Researcher: Which surface of the target does this nanobody cover?

Modeller: A helical face of a four helix bundle protein from Bacillaceae, where a tryptophan and several valines lie among charged side chains. All structures and binding outcomes here are computed, not measured.

Researcher: The target sequence is: MTIEIDRFRKLNLYKQAIRFTHQVLDWTNENLDEIGRKECVWIRKMAMDIPRSIAKAAAEINVRNKYKKLNRGKEALQKVVPVLKHYGMDDNDLSVELLKLFNGYFGLLNRKKNANRG

The starting nanobody is: EVQLVESGGGVVQPGGSLRLSCAASGSISDIAMMAWYRQAPGKQRELVALILSSGSTSSADSVKGRFTISRVNAKDTVYLQMNSLRPEDTALYYCYMVKVPNEIVDDYWGQGTLVTVSS

Backbone model:
């Protein structure tokens, strides 16, 4: 039961991260002149790092390393969202949903880590 | 390659002011963005203010009208002017810098400077 919920949360986290990335990439293509070249490169990198980090975390066997990979994705999200808000990008609360999905998965990983302590 | 050193933190009374400085050592070419983040005990690190390479600035809603980020063009220094300080502003404040040399993203964090607003 818990394993099925965890698989669903991980799959949904990846799907929503991909959706967010596509929104950001499309938006930067439409707004390059307003954003600036260097900022656009960074924004795109942060957006692409989110699903990439989730995929790397999924491939990781060690729970501590999985946590590190996943945290890089959450950090990329937290860095880029304020900048996107500055430029007026509307993501229909996808970033809020995505943050909630990250936090849910971290809760699972923390329970596994605590269960392994003697 | 780039080191960020924050300074200017300290203890102030509510309503007081502080000015944080962040000095960068190393090359400052190709900067896309500089920012101040903060982390209060038990909380996640959050954006306070940013300044883009264009000179445009933005602040978190919780500090709008009270905190101003600025950059000295001829120096590797960014400032955060903090006015009308409140106890909830108590946090460790970090400088953050993003460079994009040759389309490669390099980012850097400082070690942090502590701001305590005692009531």
């Amino acid at each position: 039961m818990t394993i099925e919920i965890d698989r669903f949360r991980k799959l949904n986290l990846y799907k929503q991260a991909i959706r967010f990335t596509h929104q950001v990439l499309d938006w930067t293509n439409e707004n390059l002149d307003e954003i600036g070249r260097k900022e656009c490169v960074w924004i795109r990198k942060m957006a692409m790092d989110i699903p990439r980090s989730i995929a790397k975390a999924a491939a990781e066997i060690n729970v501590r390393n999985k946590y590190k990979k996943l945290n890089r994705g959450k950090e990329a999200l937290q860095k880029v969202v304020p900048v996107l808000k500055h430029y007026g990008m509307d993501d229909n609360d996808l970033s809020v949903e995505l943050l909630k999905l990250f936090n849910g998965y971290f809760g699972l990983l923390n329970r596994k880590k605590n269960a392994n302590r003697g | 390659e780039v080191q960020l050193v924050e300074s200017g933190g300290g203890v102030v009374q509510p309503g007081g002011s502080l000015r944080l400085s962040c000095a960068a050592s190393g090359s400052i070419s190709d900067i896309a963005m500089m920012a101040w983040y903060r982390q209060a005990p038990g909380k996640q690190r959050e954006l306070v203010a940013l300044i883009l390479s264009s000179g445009s600035t933005s602040s978190a809603d919780s500090v709008k009208g009270r905190f101003t980020i600025s950059r000295v063009n001829a120096k590797d220094t960014v400032y955060l002017q903090m006015n009308s300080l409140r106890p909830e502003d108590t946090a460790l404040y970090y400088c953050y810098m993003v460079k994009v040399p040759n389309e490669i993203v390099d980012d850097y964090w400082g070690q942090g400077t502590l701001v305590t607003v005692s009531s």

Numbering runs sequentially along each chain, without an antibody scheme. Mutated residues are always the binder's, and their contact partners the target's.

In CDR2, L50, L52 and S58 rest against target V83, Y87 and H86 respectively, while D107 in CDR3 forms a salt bridge with K79. What is your verdict on L50I/L52I/S58T/D107V?

Modeller: Unfavourable; predicted binding falls steeply, and no reliable pose emerges. Losing the salt bridge may contribute, as may adding stiffer, beta-branched side chains to CDR2.

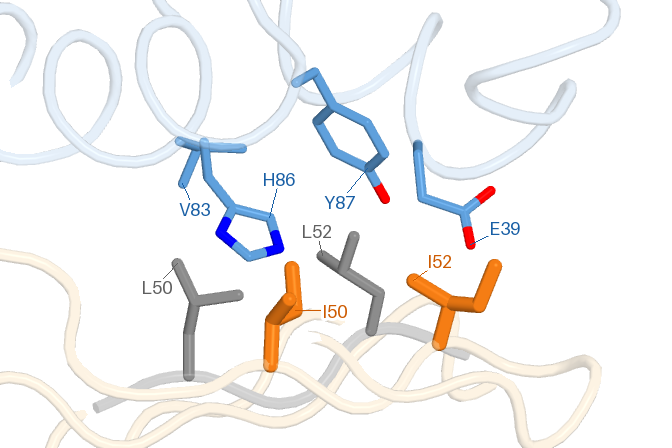
L52I and L50I near target E39, V83, H86 and Y87, with old side chains gray, new ones orange and target residues blue. Only one of the repeated predictions is pictured each time, with dashes for its possible hydrogen bonds; the discussion ignores those that don't recur across predictions.

Researcher: M33 in CDR1 touches target W42, V105 in CDR3 meets V41, W42 and K45, and D107 pairs with K79. Is M33N/V105F/D107T harmful or helpful?

Modeller: Very harmful in the prediction, with no dependable placement. It probably disturbs the packing around W42 while removing the charge facing K79.

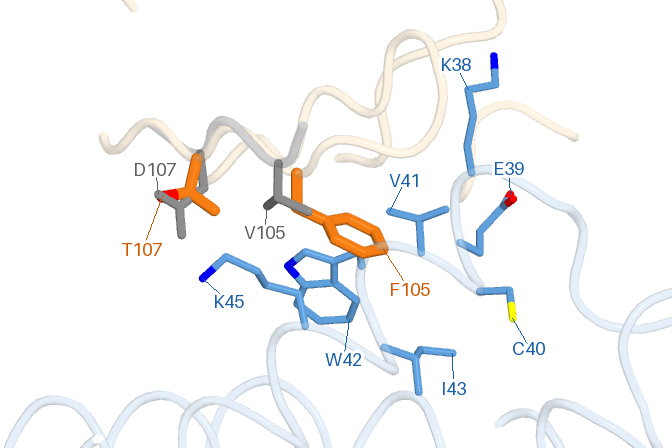
V105F and D107T, overlaid on the earlier pose, near target V41, W42 and K45.

Researcher: Could you say whether M33L/V100L is favourable? M33 lies against target W42, and V100 in CDR3 against K38 and V41.

Modeller: Yes, predicted binding improves, and this becomes the baseline. L33 reaches E39 as well as W42, while L100 keeps the same partners. The binder's framework gains packing against target P82, V83 and H86, although binder L52 leaves Y87. Leucine may seat the binder better, but neither mutation is isolated.

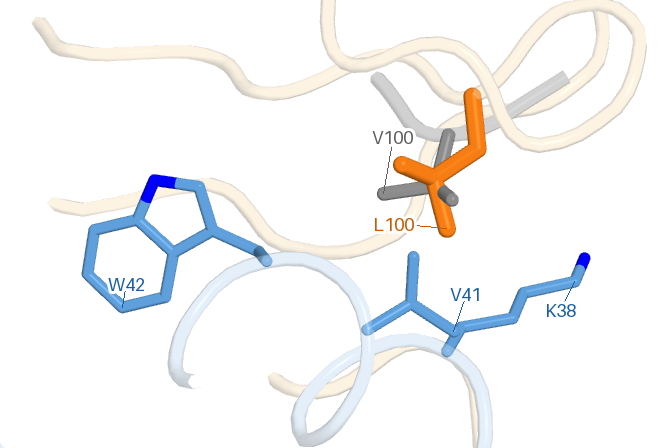
V100L beside target K38, V41 and W42.

Researcher: L33 now touches target E39 and W42, and L52 touches E39. Is L33F/L52F worse than the baseline?

Modeller: Yes, it is predicted to be worse. F33 keeps only W42, F52 stays on E39, and binder S53 loses its backbone hydrogen bond to E39. Two neighbouring rings may crowd each other.

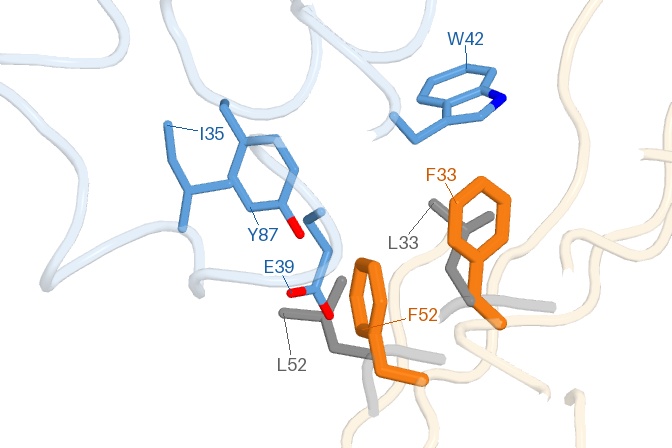
L52F and L33F near target E39, W42 and Y87.

Researcher: A32 in CDR1 touches target K38, and L50 grazes V83, H86 and Y87. In CDR3, Y96 hydrogen-bonds to W42 and leans on K79, while L100 meets K38 and V41. How do you judge A32K/L50V/Y96I/L100P?

Modeller: Unfavourable; computed binding drops sharply and the pose is unresolved. Lysine could be repelled by K38, and proline could distort CDR3.

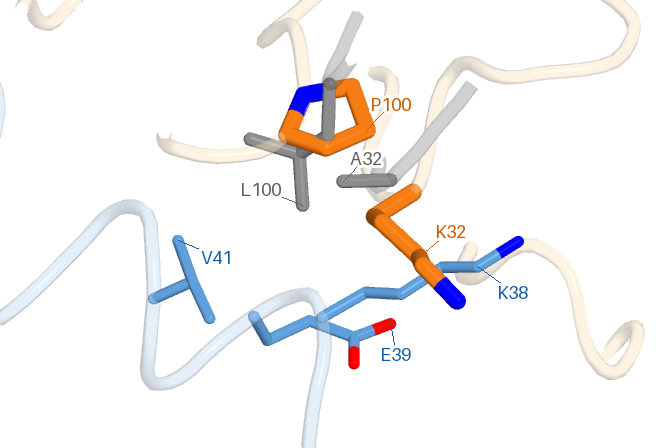
A32K and L100P, overlaid on the earlier pose, near target K38, E39 and V41.

Researcher: Does A32N/L33K/L52R/S58M help or harm? A32 touches target K38, L33 meets E39 and W42, L52 meets E39, and S58 hydrogen-bonds to H86.

Modeller: It greatly harms predicted binding, leaving no trustworthy pose. Positive charges near E39 might look attractive, but perhaps cannot repay the cost of partial burial where leucines sat.

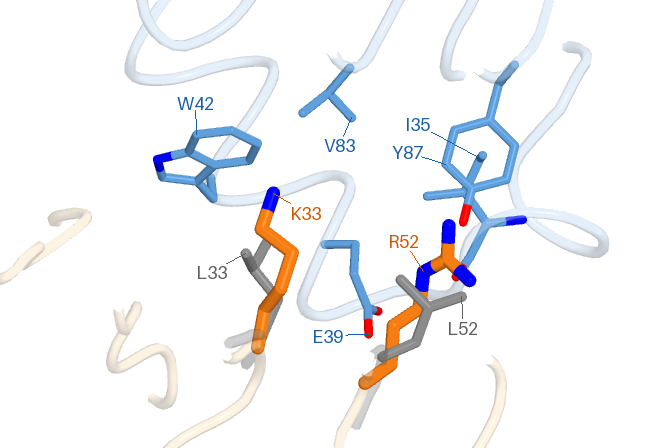
L33K and L52R, overlaid on the earlier pose, near target E39, W42 and Y87.

Researcher: L52 contacts target E39, L100 contacts K38 and V41, and D107 pairs with K79. Is L52F/L100V/D107E a favourable change?

Modeller: Yes, modelled binding rises, making this the baseline. F52 spans E39, V83, H86 and Y87, while V100 and E107 preserve their positions' contacts. Binder I31 gains a backbone hydrogen bond to K38, and binder D61 a salt bridge with K85. The ring plausibly fills that patch well beside the smaller L33, though the other mutations may contribute.

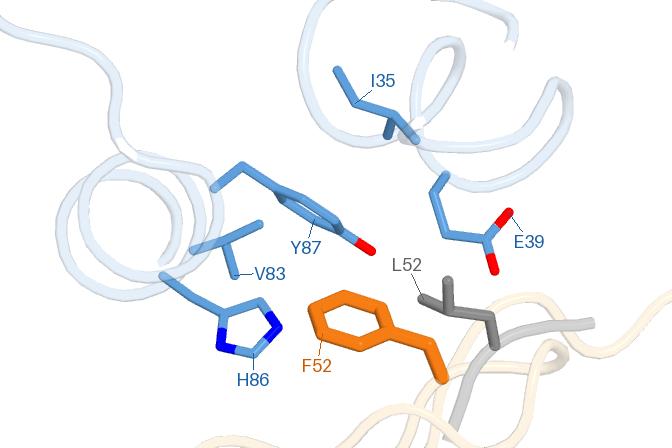
L52F among target E39, V83, H86 and Y87.

Researcher: L33 sits on target W42, L50 skims V83, and S53 in CDR2 hydrogen-bonds to E39. Does L33G/L50R/S53R bind worse than the baseline?

Modeller: Yes, far worse by prediction, with no credible pose. Glycine removes the side chain against W42, and the arginines may be too large to fit.

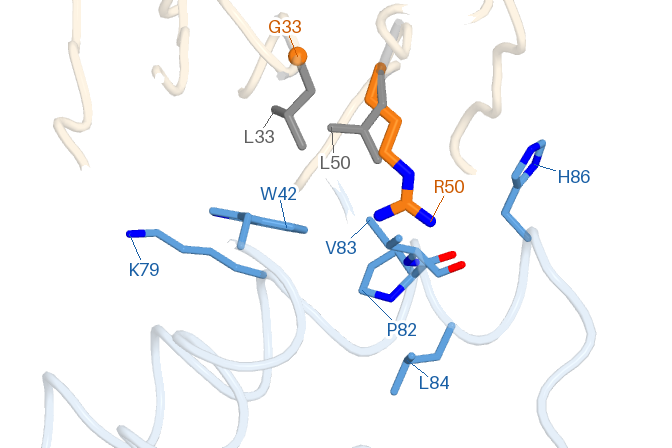
L50R and L33G, overlaid on the earlier pose, near target W42, V83 and H86.

Researcher: What is the verdict on L33F/F52W/S56T/Y96W? L33 touches target W42, F52 covers E39, V83, H86 and Y87, S56 in CDR2 hydrogen-bonds to H86, and Y96 contacts W42 and K79.

Modeller: Unfavourable; expected binding goes far down. F33 and W96 both meet W42, and W52 hydrogen-bonds to Y87 but leaves H86. T56 and W96 lose their predecessors' hydrogen bonds, and binder V105 loses V41. The combined bulk may spoil the fit.

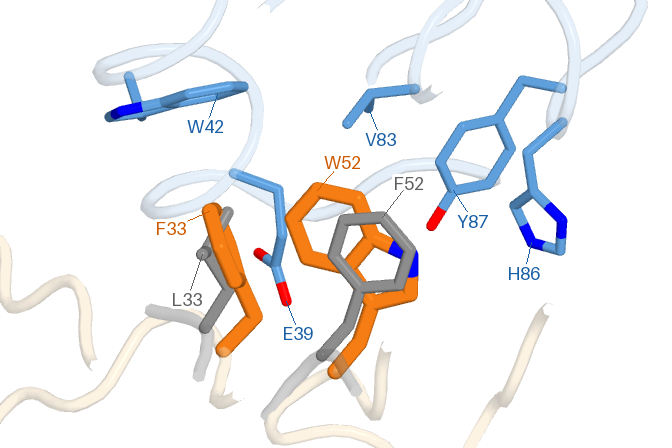
F52W and L33F near target W42, V83, H86 and Y87.

Researcher: L50 grazes target V83, F52 covers the patch around Y87, S53 bonds to E39, and V105 meets V41, W42 and K45. Is L50Y/F52R/S53Y/V105Q helpful or harmful?

Modeller: Severely harmful, as computed, and the binder cannot be placed reliably. Two hydrophobic contact residues turn polar, and the tyrosines may overfill CDR2.

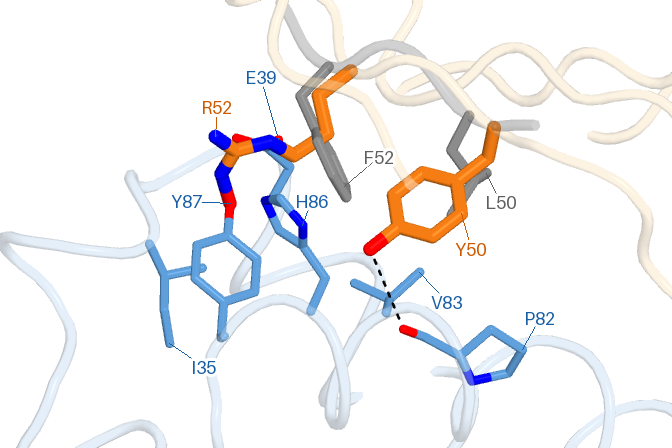
F52R and L50Y near target E39, V83, H86 and Y87.

Researcher: Would you call A32I/F52L favourable? A32 touches target K38, and F52 touches E39, V83, H86 and Y87.

Modeller: No, predicted binding declines. I32 adds E39 and W42, but L52 retains only H86 and Y87. Binder I31 and D61 also lose their links to K38 and K85. The extra packing apparently fails to offset these losses.

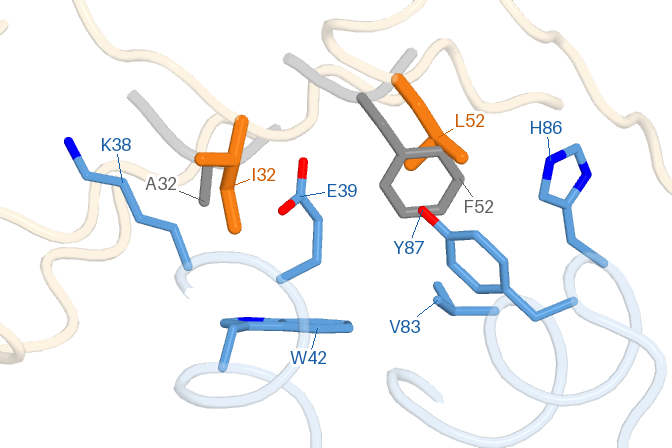
F52L and A32I near target K38, E39, W42 and Y87.

Researcher: V105 nestles against target V41, W42 and K45, and E107 pairs with K79. Is V105I/E107Q worse than the baseline?

Modeller: Yes, much worse in the prediction. I105 keeps the same partners, but Q107 only brushes W42, M46 and K79, and binder D61 loses its bridge to K85. Glutamine resembles glutamate without the charge, so the lost pairing with K79 is the likelier cause.

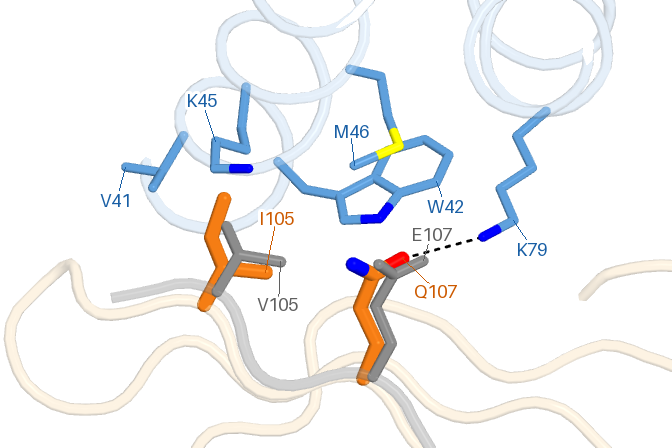
V105I and E107Q near target V41, W42, K45 and K79.

Researcher: How do you rate L33H/F52L/E107D? L33 rests on target W42, F52 spans E39, V83, H86 and Y87, and E107 bridges to K79.

Modeller: Neutral; predicted binding is about flat, so the baseline stays. H33 keeps W42 and hydrogen-bonds to E39, while binder S53 loses its own bond there. L52 holds only H86 and Y87, and D107 preserves the salt bridge. Gains and losses seem to cancel.

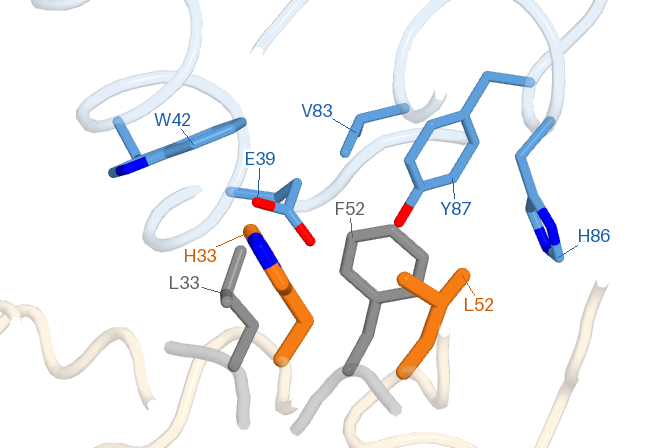
F52L and L33H near target E39, W42, H86 and Y87.

Researcher: D30 in CDR1 hardly reaches target K38, L33 touches W42, F52 covers the Y87 patch, and Y96 hydrogen-bonds to W42 and touches K79. Does D30N/L33F/F52M/Y96F harm or help?

Modeller: It helps predicted binding and becomes the baseline. F33 spans W42 and V83, while M52 keeps E39, H86 and Y87. N30 and F96 only graze K38 and K79 respectively, and binder E107 takes over hydrogen bonding to W42. Flexible methionine may leave room for F33 that phenylalanine or tryptophan at 52 does not, though no variant isolates this.

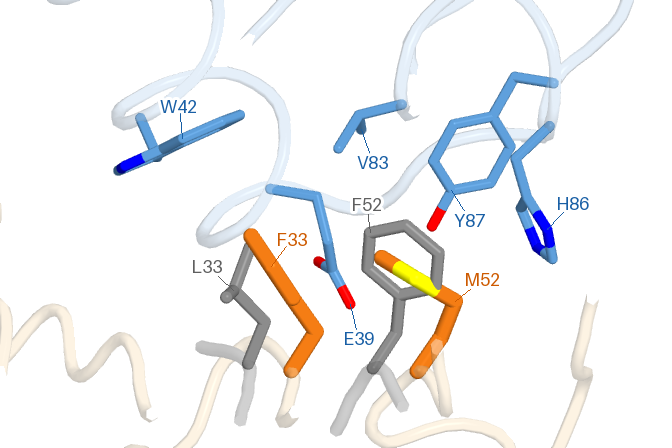
F52M and L33F among target E39, W42, V83, H86 and Y87.

Researcher: With F33 on target W42 and V83, and V100 on K38 and V41, is F33Y/V100E favourable?

Modeller: No, it is predicted to be strongly unfavourable, with no settled pose. The hydroxyl may be buried without a partner, or glutamate may suit V41 poorly despite the nearby lysine.

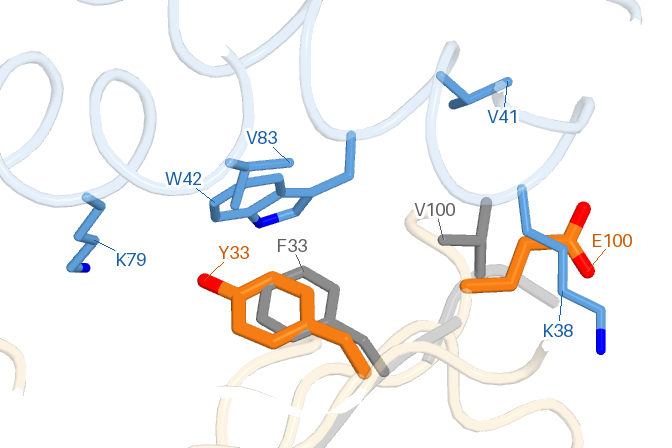
F33Y and V100E near target K38, V41, W42 and V83.

Researcher: F33 contacts target W42 and V83, and V98 in CDR3 also touches W42. Does F33P/V98I fall below the baseline?

Modeller: Yes, far below in computed binding. Both new residues touch W42, as binder L50 and F96 now do, but P33 misses V83 and binder E107 loses its hydrogen bond to W42. Proline probably cannot fill the aromatic ring's space and may strain the backbone.

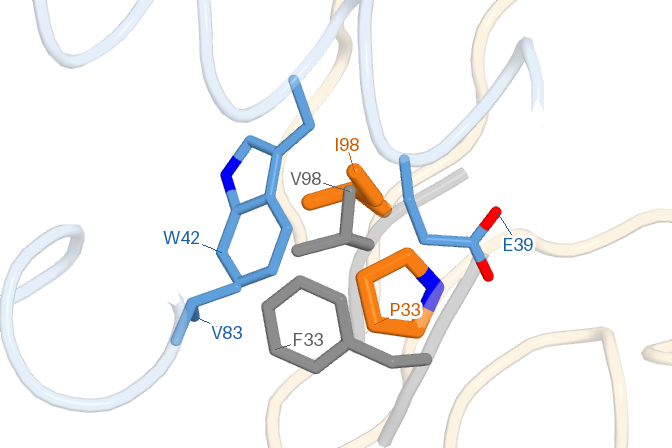
F33P and V98I near target E39, W42 and V83.

Researcher: N30 skims target K38, S53 bonds to E39, E103 in CDR3 forms a salt bridge with R37, and V105 meets V41, W42 and K45. What verdict does N30W/S53N/E103V/V105L get?

Modeller: Unfavourable; modelled binding plunges and the placement is uncertain. Valine cannot pair with R37, and the larger residues elsewhere may fit badly, but these effects cannot be separated.

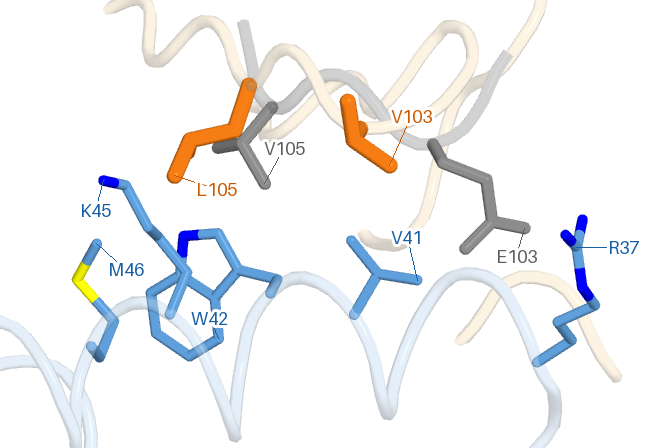
V105L and E103V near target R37, V41, W42 and K45.

Researcher: Is F33A/M52F/S54D harmful or helpful? F33 touches target W42 and V83, M52 touches E39, H86 and Y87, and S54 in CDR2 has no stable partner.

Modeller: Very harmful to predicted binding. Neither A33 nor D54 makes a lasting contact, F52 touches V83 and H86, and binder S58 loses its hydrogen bond to H86. Alanine likely leaves a gap beside W42.

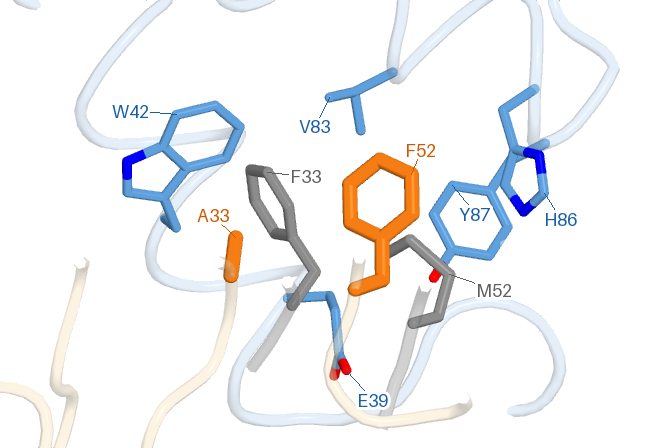
M52F and F33A near target W42, V83, H86 and Y87.

Researcher: Which design is best overall?

Modeller: The one carrying D30N/M33F/L52M/Y96F/D107E relative to the start. It is predicted to bind far better than the starting nanobody, with a confidently modelled interface. Its sequence is: EVQLVESGGGVVQPGGSLRLSCAASGSISNIAFMAWYRQAPGKQRELVALIMSSGSTSSADSVKGRFTISRVNAKDTVYLQMNSLRPEDTALYYCFMVKVPNEIVDEYWGQGTLVTVSS

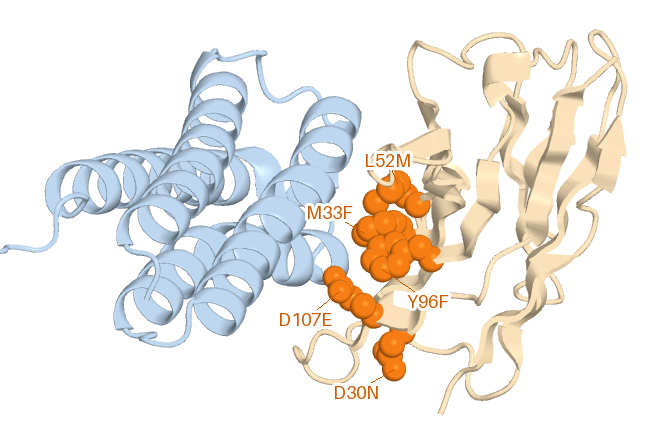
The final complex, with the target pale blue, the binder pale orange and side chains that differ from the start as orange spheres.

Researcher: What does this target want from a binder?

Modeller: The predictions favour close hydrophobic packing around target W42, supplied by binder F33, V98 and V105, with V100 against target K38 and V41. Binder positions 33 and 52 appear coupled: leucine with phenylalanine does well, as does phenylalanine with methionine, whereas both variants with large rings at both sites fare worse.

Around that core, they favour acids at binder 107 and 103, facing target K79 and R37, and small hydrogen-bonding serines at 53, 56 and 58, facing target E39 and H86.

Because the mutations come in groups, rules for single positions remain inferences. Still, the predictions argue against neutralising 107, putting glycine, alanine or proline at 33, and adding lysine or arginine at the contact positions of CDR1 and CDR2.